# A minibinder against a Bacillota oxidase-domain protein: substitutions at the interface

Target, a pyridoxamine 5'-phosphate oxidase N-terminal domain-containing protein from Bacillota: MKAMIDFLYANPIGCLASIDEDGRPHLRPWRFMLEQEGKFWFCTSNTKDVFCQIQSNPAIEFCSTSQDFVTVRVSGDVIFGIDINIKRKMLAINDLVKSIYKTPDNPEFEIFYIKHGQAAMFDFKKEEEVALRCF
Starting design, an 80-residue minibinder: MTQEQWEKAEKMAAALIRLADEPGGKIGSKAFDIVDFHAQYPGDASAEEVYNLFKRVGIPLSYEQVEEIVKEAKEIVAAS

## The site

Every structure and ranking here comes out of computation; nothing has been measured at the bench.

The binder lays helix 1 and part of helix 2 over a mixed surface. On the target, a loop (N11, P12, I13) lies near strand residue P29 and loop residue R31. Beyond them is a helix carrying D95, L96, S99 and I100, followed by K102 in a loop. S45 and K48 line another part of the site.

In the starting model, the binder's Q3 packs against N11 and I13, and its side chain hydrogen-bonds to the backbone of I13. W6 covers I13 and P29. E7 and E10 both form salt bridges with R31, and E10 also touches L96. A14 packs on D95 and L96, while its backbone hydrogen-bonds to S99. I17 sits on S99, and D21 pairs with K102. From helix 2, F32 packs against S45, K48 and I100, and V35 against L96. T2 touches Q67. This is the first working design.

## Mutant 1: Q3E/A14L

This mutant changes two helix 1 positions, Q3 and A14. It ranks far lower than the working design, which stays in place. The model no longer places either new side chain with confidence, so the contacts to N11, I13, D95, L96 and S99 cannot be counted on. E3 brings a negative charge where a neutral amide sat, and L14 is much bulkier than alanine; either could be the cause, and the pair does not separate them.

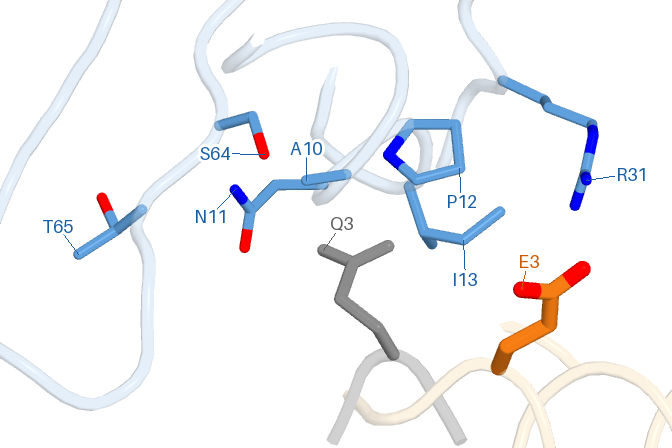
Close-up of Q3E near target residues N11, P12, I13 and R31, with the old side chain gray, the new one orange and the target blue. Dashes in these pictures mark polar contacts in a single prediction; the description keeps to bonds found in a majority of the models.

## Mutant 2: E7S/A13V

Both substitutions are in helix 1. The mutant is a poorer predicted binder, and the working design is kept. E7 had a salt bridge with the target's R31; S7 has no steady contact. V13 now packs on L96, which A13 hardly reached, and the binder's A31 gains contact with I100. The likely reason for the drop is that short, uncharged serine replaces the lost ion pair with nothing, and the added greasy contacts do not make up for it.

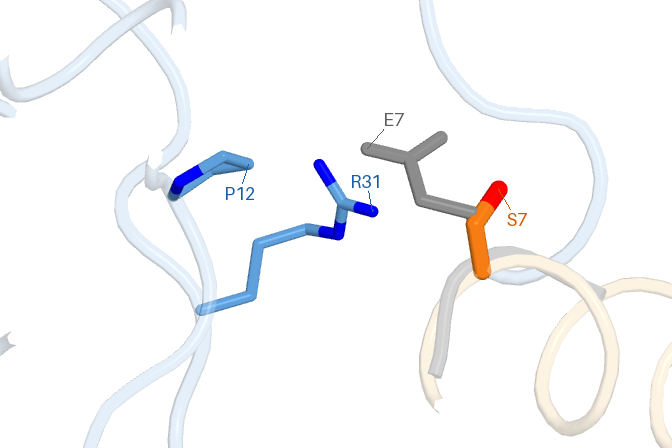
Close-up of E7S beside target residues P12 and R31.

## Mutant 3: R18L/F32H

R18 is in helix 1, with only slight contact to S99; F32 is in helix 2. Together the substitutions are predicted to destabilize the complex severely, and the working design is unchanged. F32 had packed on S45, K48 and I100, but the mutant has no dependable placement. Histidine is smaller and more polar than phenylalanine, which probably suits this contact less well, though R18L may contribute.

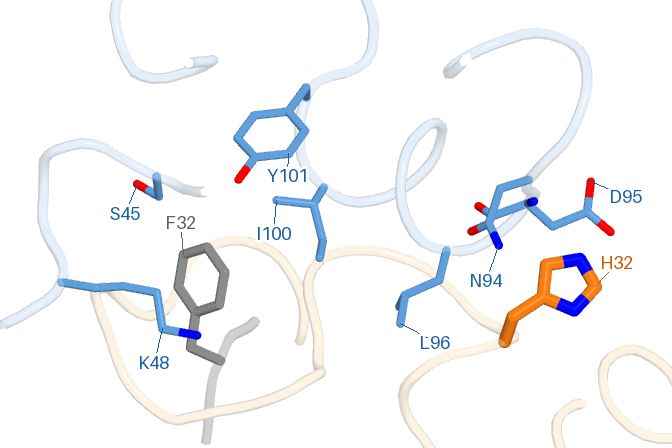
Close-up of F32H laid onto the earlier design's pose, near S45, K48, L96 and I100.

## Mutant 4: I17L/D21S

These positions lie one turn apart in helix 1. The mutant ranks far lower, so nothing carries forward. I17 had packed on S99 and D21 had paired with K102; neither replacement is confidently placed. Leucine resembles isoleucine in size and greasiness, whereas serine removes the charge that answers K102. That makes D21S the likelier culprit, but the pair cannot prove it.

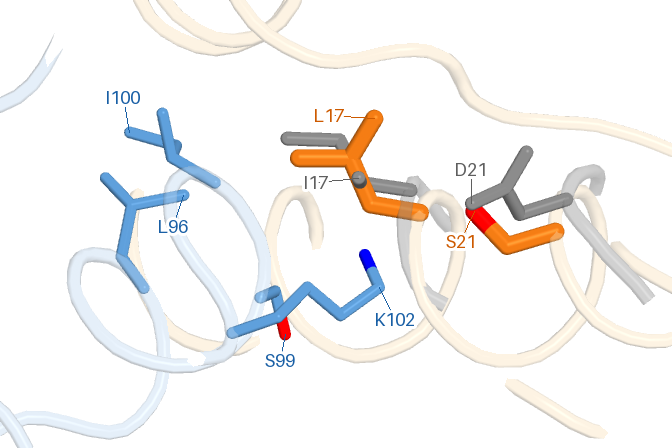
Close-up of I17L and D21S near L96, S99, I100 and K102.

## Mutant 5: Q3E/V35I

Here Q3E returns with a helix 2 substitution, V35I. Again the result is a much poorer predicted binder, and the working design stands. V35 had packed on L96 and Q3 on N11 and I13; the model supports neither arrangement now. V35I adds only a little greasy bulk, so the new charge at position 3 is a reasonable suspect, not an isolated cause.

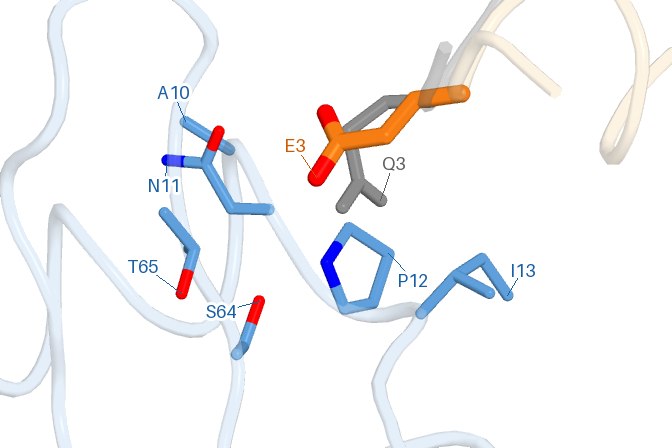
Close-up of Q3E near A10, N11, P12 and I13.

## Mutant 6: Q3K/E10N

Both substitutions are in helix 1, and both change charge. The complex is predicted to be strongly destabilized, and the working design remains. K3 puts a positive charge where neutral Q3 had met N11 and I13. N10 gives up the negative charge that E10 offered to R31. Neither side chain has a trustworthy position in the model, and losing the ion pair with R31 may be part of the reason.

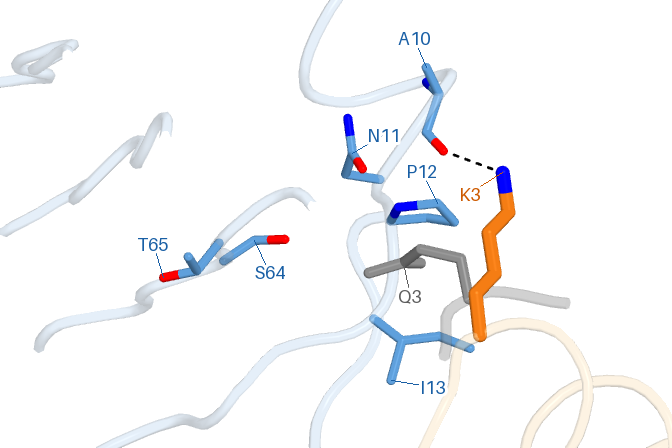
Close-up of Q3K near A10, N11, P12 and I13.

## Mutant 7: Q3E/D21R

This mutant pairs Q3E with a charge reversal at position 21. It ranks far below the working design, which is retained. D21 had formed a salt bridge with the target's K102. R21 would place like charge near that lysine, a plausible source of repulsion, while E3 again replaces a neutral side chain. The interface is not confidently modelled, so the shares of blame stay unknown.

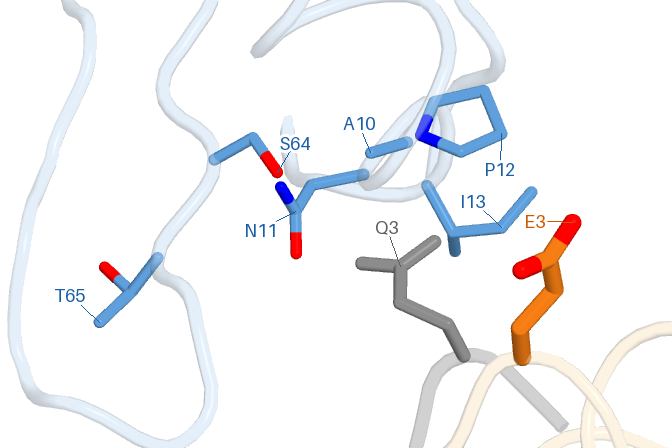
Close-up of Q3E near A10, N11, P12 and I13.

## Mutant 8: E10D/A13Q

E10D keeps the charge on a shorter side chain, and A13Q puts a larger, polar one close to L96. The mutant is a far poorer predicted binder, and the working design is not replaced. E10's salt bridge with R31 and its packing on L96 are no longer reliably modelled. Since aspartate can still pair with arginine, polar bulk near greasy L96 may be the larger problem, but this pair does not settle it.

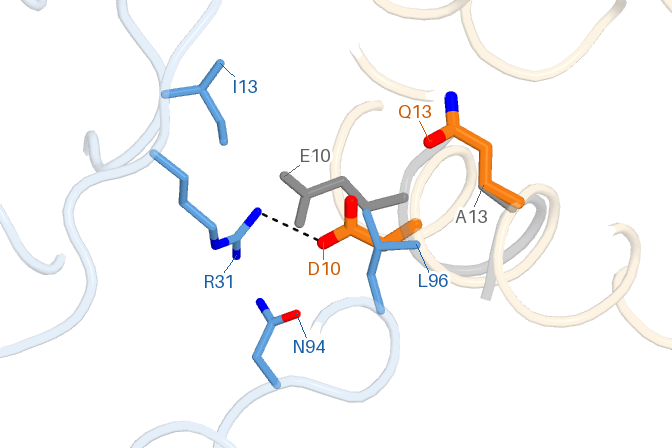
Close-up of E10D and A13Q near I13, R31, N94 and L96.

## Mutant 9: Q3N/D21G

Both helix 1 substitutions shorten a side chain. The mutant ranks far lower, and the working design holds. N3 keeps the packing on N11 and I13 and the hydrogen bond to I13's backbone, and it adds a hydrogen bond to N11. G21, with no side chain, loses the salt bridge with K102. F32 also loses its packing on S45 and I100, while A31 gains contact with I100. The losses at G21 and F32 fit the drop better than anything seen at N3.

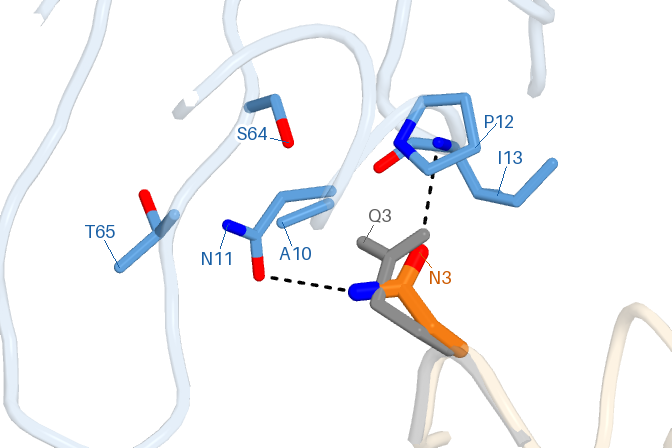
Close-up of Q3N near A10, N11, P12 and I13.

## Mutant 10: H38A

H38 is in helix 2 and has no steady contact with the target. Replacing it alone with alanine is predicted to stabilize the complex, so H38A becomes the working design. A38 does not touch the target either. The one recorded change is at E10, which now packs on R31 as well as pairing with it. The contacts do not explain how a substitution at position 38 brings this about.

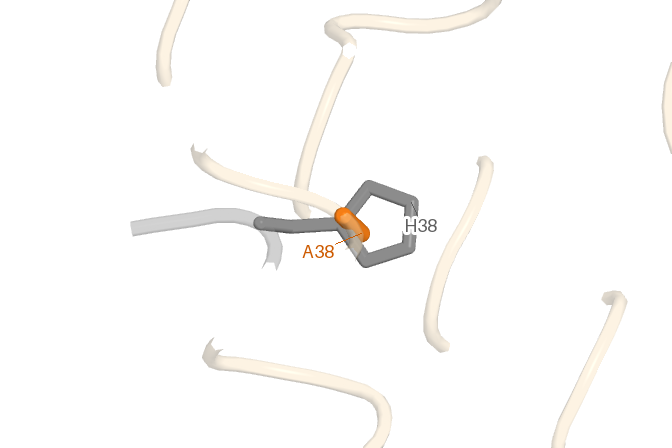
Close-up of H38A, with no target residue close enough to be drawn.

## Mutant 11: D21M

This single substitution, made on the H38A background, tests position 21 by itself. It ranks far lower, and the working design stays. D21 had a salt bridge with K102; M21 has no reliable placement. Methionine is of useful size but uncharged, so the simplest inference is that K102 needs a negative partner.

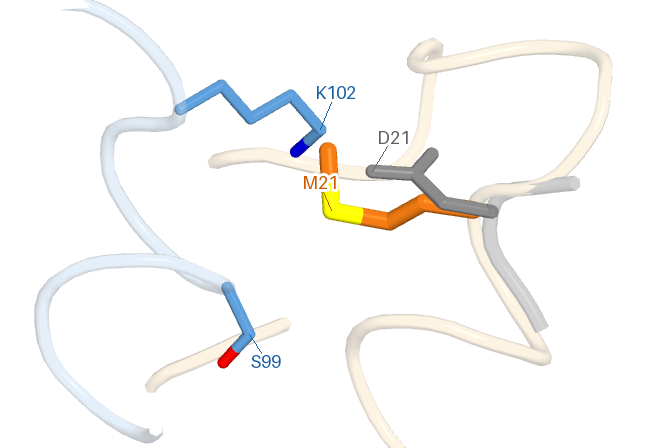
Close-up of D21M laid onto the earlier design's pose, near S99 and K102.

## Mutant 12: Q3S/D21Y

S3 is small and polar; Y21 is large and aromatic. The pair is predicted to destabilize the complex strongly, leaving the working design as it was. S3 loses Q3's contacts with N11 and I13. Y21 packs on K102 but cannot form the salt bridge. E7 also loses its salt bridge with R31, and E10 its packing there. Contact with K102 without a charge to match appears to be a weak substitute.

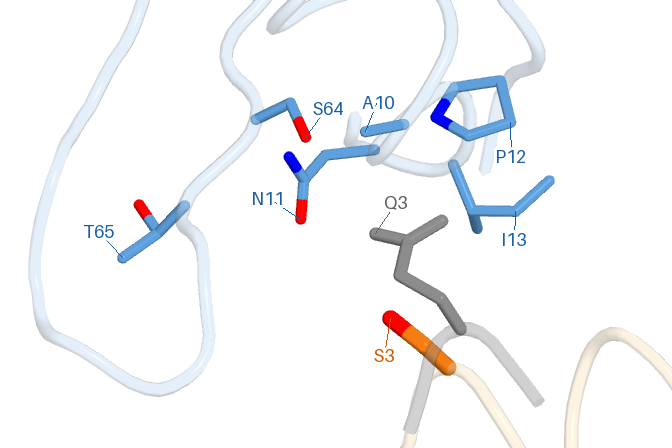
Close-up of Q3S near A10, N11, P12 and I13.

## Mutant 13: Q3M/E10F

Both substitutions trade a polar or charged helix 1 side chain for a greasy one. The result is a much poorer predicted binder, and the working design is kept. M3 cannot replace the amide's hydrogen bond to I13's backbone, and F10 cannot pair with R31. Neither is confidently placed. Either loss could matter, and the two are not separated.

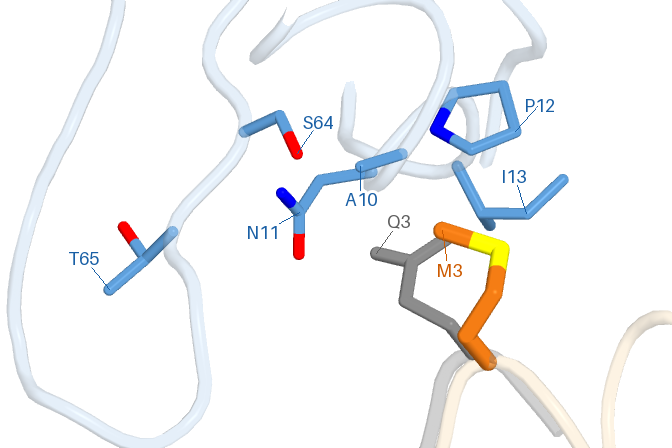
Close-up of Q3M laid onto the earlier design's pose, near A10, N11, P12 and I13.

## Mutant 14: D21E/P42R

D21E lengthens an acid in helix 1, and P42R changes a loop residue without steady target contact. The mutant ranks higher and becomes the working design, carrying both substitutions along with H38A. E21 keeps the salt bridge with K102, and R42 still does not touch the target. Keeping the negative charge is consistent with the result, but the contacts do not show where the gain arises or which substitution supplies it.

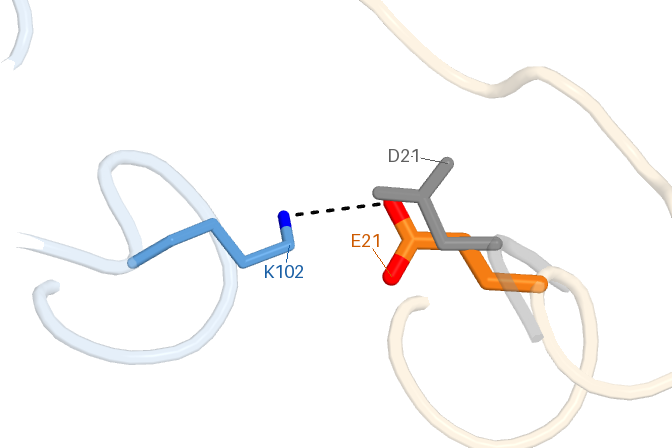
Close-up of D21E beside K102.

## Mutant 15: A45P/E72R

A45 is in a loop and E72 in helix 4, both without steady target contact. The mutant ranks about level with the working design, which is not replaced. P45 and R72 make no steady contact either, so the interface offers no reason to expect a large shift.

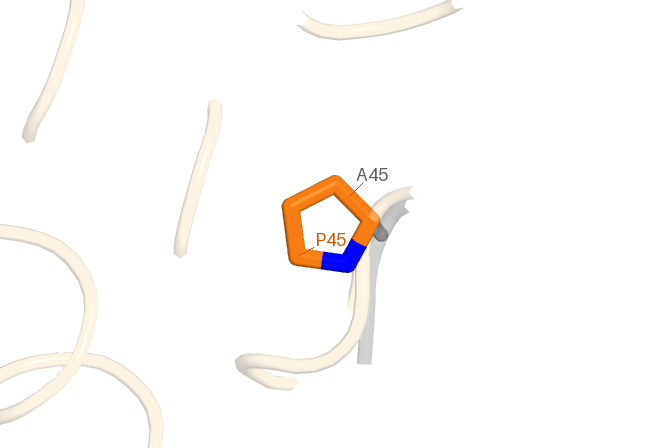
Close-up of A45P, with no target residue close enough to be drawn.

## Mutant 16: A14D

This single substitution puts an acid in the middle of helix 1. It is a poorer predicted binder, and the working design stays. D14 still packs on D95 and L96 and keeps a hydrogen bond to S99, but its negative charge now lies close to that of the target's D95. I17 also loses its packing on S99. Repulsion between the two acids is the likely reason.

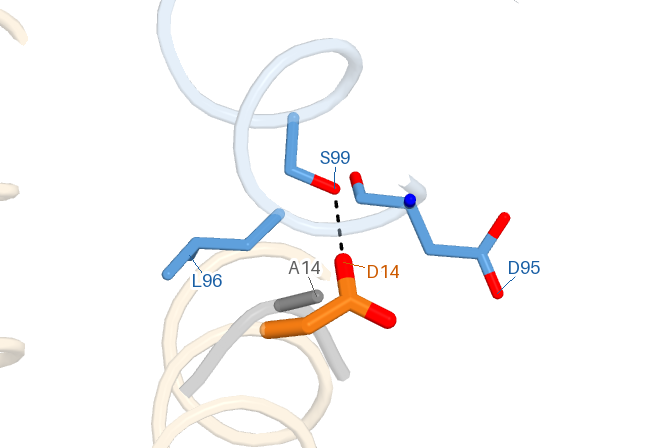
Close-up of A14D near D95, L96 and S99.

## Mutant 17: E10I

Here position 10 changes alone, from an acid to a greasy side chain. The mutant ranks far lower, and the working design is unchanged. E10 had joined a salt bridge with R31 to packing on L96. Isoleucine could suit L96 but has no charge for R31, which probably accounts for the loss of a dependable model.

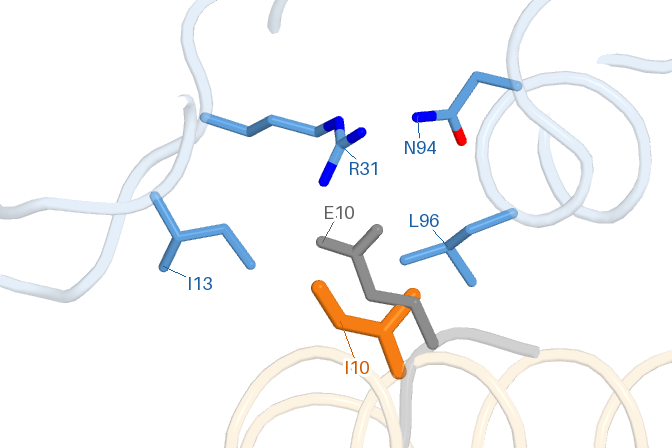
Close-up of E10I near I13, R31, N94 and L96.

## Mutant 18: E7K/E10D

These substitutions sit one turn apart in helix 1, near the target's R31. Together they are predicted to stabilize the complex, and both join the working design. K7 gives up E7's salt bridge with R31, but its side chain hydrogen-bonds to the backbone of A10 and packs on P12. D10 keeps the salt bridge with R31 and packs on both R31 and L96. T2 also gains packing on Q67. One acid may be enough for R31, freeing position 7 for other contacts; the pair does not divide the credit.

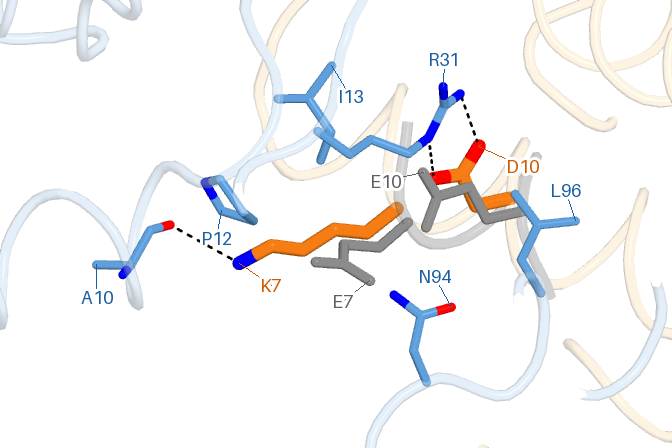
Close-up of E7K and E10D near A10, P12, R31 and L96.

## Mutant 19: A13E/A31S

A13 in helix 1 lies near L96, and A31 in helix 2 lies near I100, each with only slight contact. The mutant ranks far lower, and the working design remains. Neither new side chain is confidently placed. Both substitutions bring polarity towards greasy target residues, and E13 adds a charge as well, which may explain the result without showing which matters more.

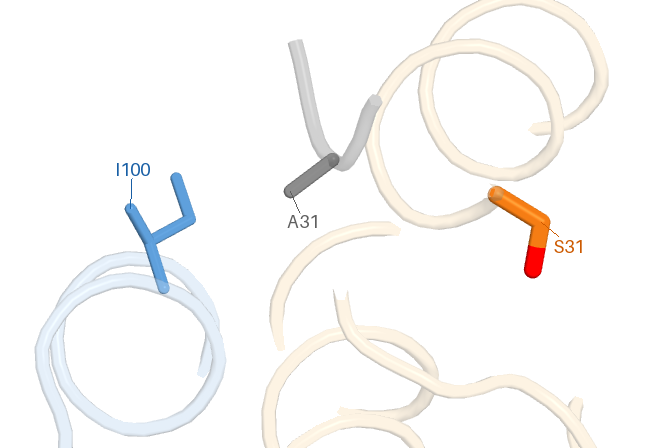
Close-up of A31S laid onto the earlier design's pose, near I100.

## The final design

The best design overall carries E7K, E10D, D21E, H38A and P42R, and it ranks far higher than the start: MTQEQWKKADKMAAALIRLAEEPGGKIGSKAFDIVDFAAQYRGDASAEEVYNLFKRVGIPLSYEQVEEIVKEAKEIVAAS

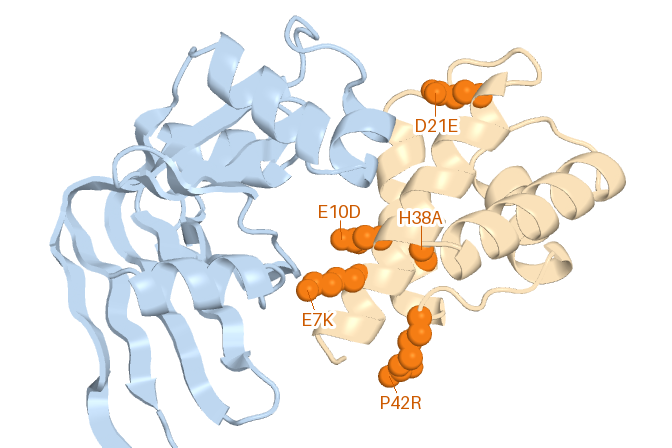
The whole final complex, with the target pale blue, the binder pale orange and the side chains that differ from the start shown as orange spheres.

## What this target wants from a binder

The predictions favor a helix 1 that matches the target's charges one by one. Position 21 wants an acid for K102: aspartate and glutamate both keep the salt bridge, while methionine fails alone and every other replacement fails in company. Position 10 wants an acid for R31 that also reaches L96. Isoleucine fails there alone, and aspartate does well beside K7 but not beside Q13. Position 7 is more flexible, since lysine can trade R31 for A10 and P12, whereas serine finds no steady partner.

Glutamine is the favored choice at position 3, against N11 and I13. Every replacement ranks far lower, but always with a second substitution, so the preference is strong without being isolated. Position 14 favors small, neutral alanine: an acid beside D95 costs rank, and leucine fails only in a pair. Position 13 is best left as alanine on present evidence, though all its replacements were also tested in pairs.

W6 and I17 supply greasy contacts from helix 1, as do F32 and V35 from helix 2. W6 was never varied, and the others changed only alongside another substitution, so keeping them is prudent rather than proven. Away from the interface, H38A shows that a residue without target contact can still shift the prediction, while A45P/E72R shows that such changes may also do almost nothing. Above all, the predictions advise against removing the acids that face R31 and K102 without a replacement, and against placing a new one beside D95.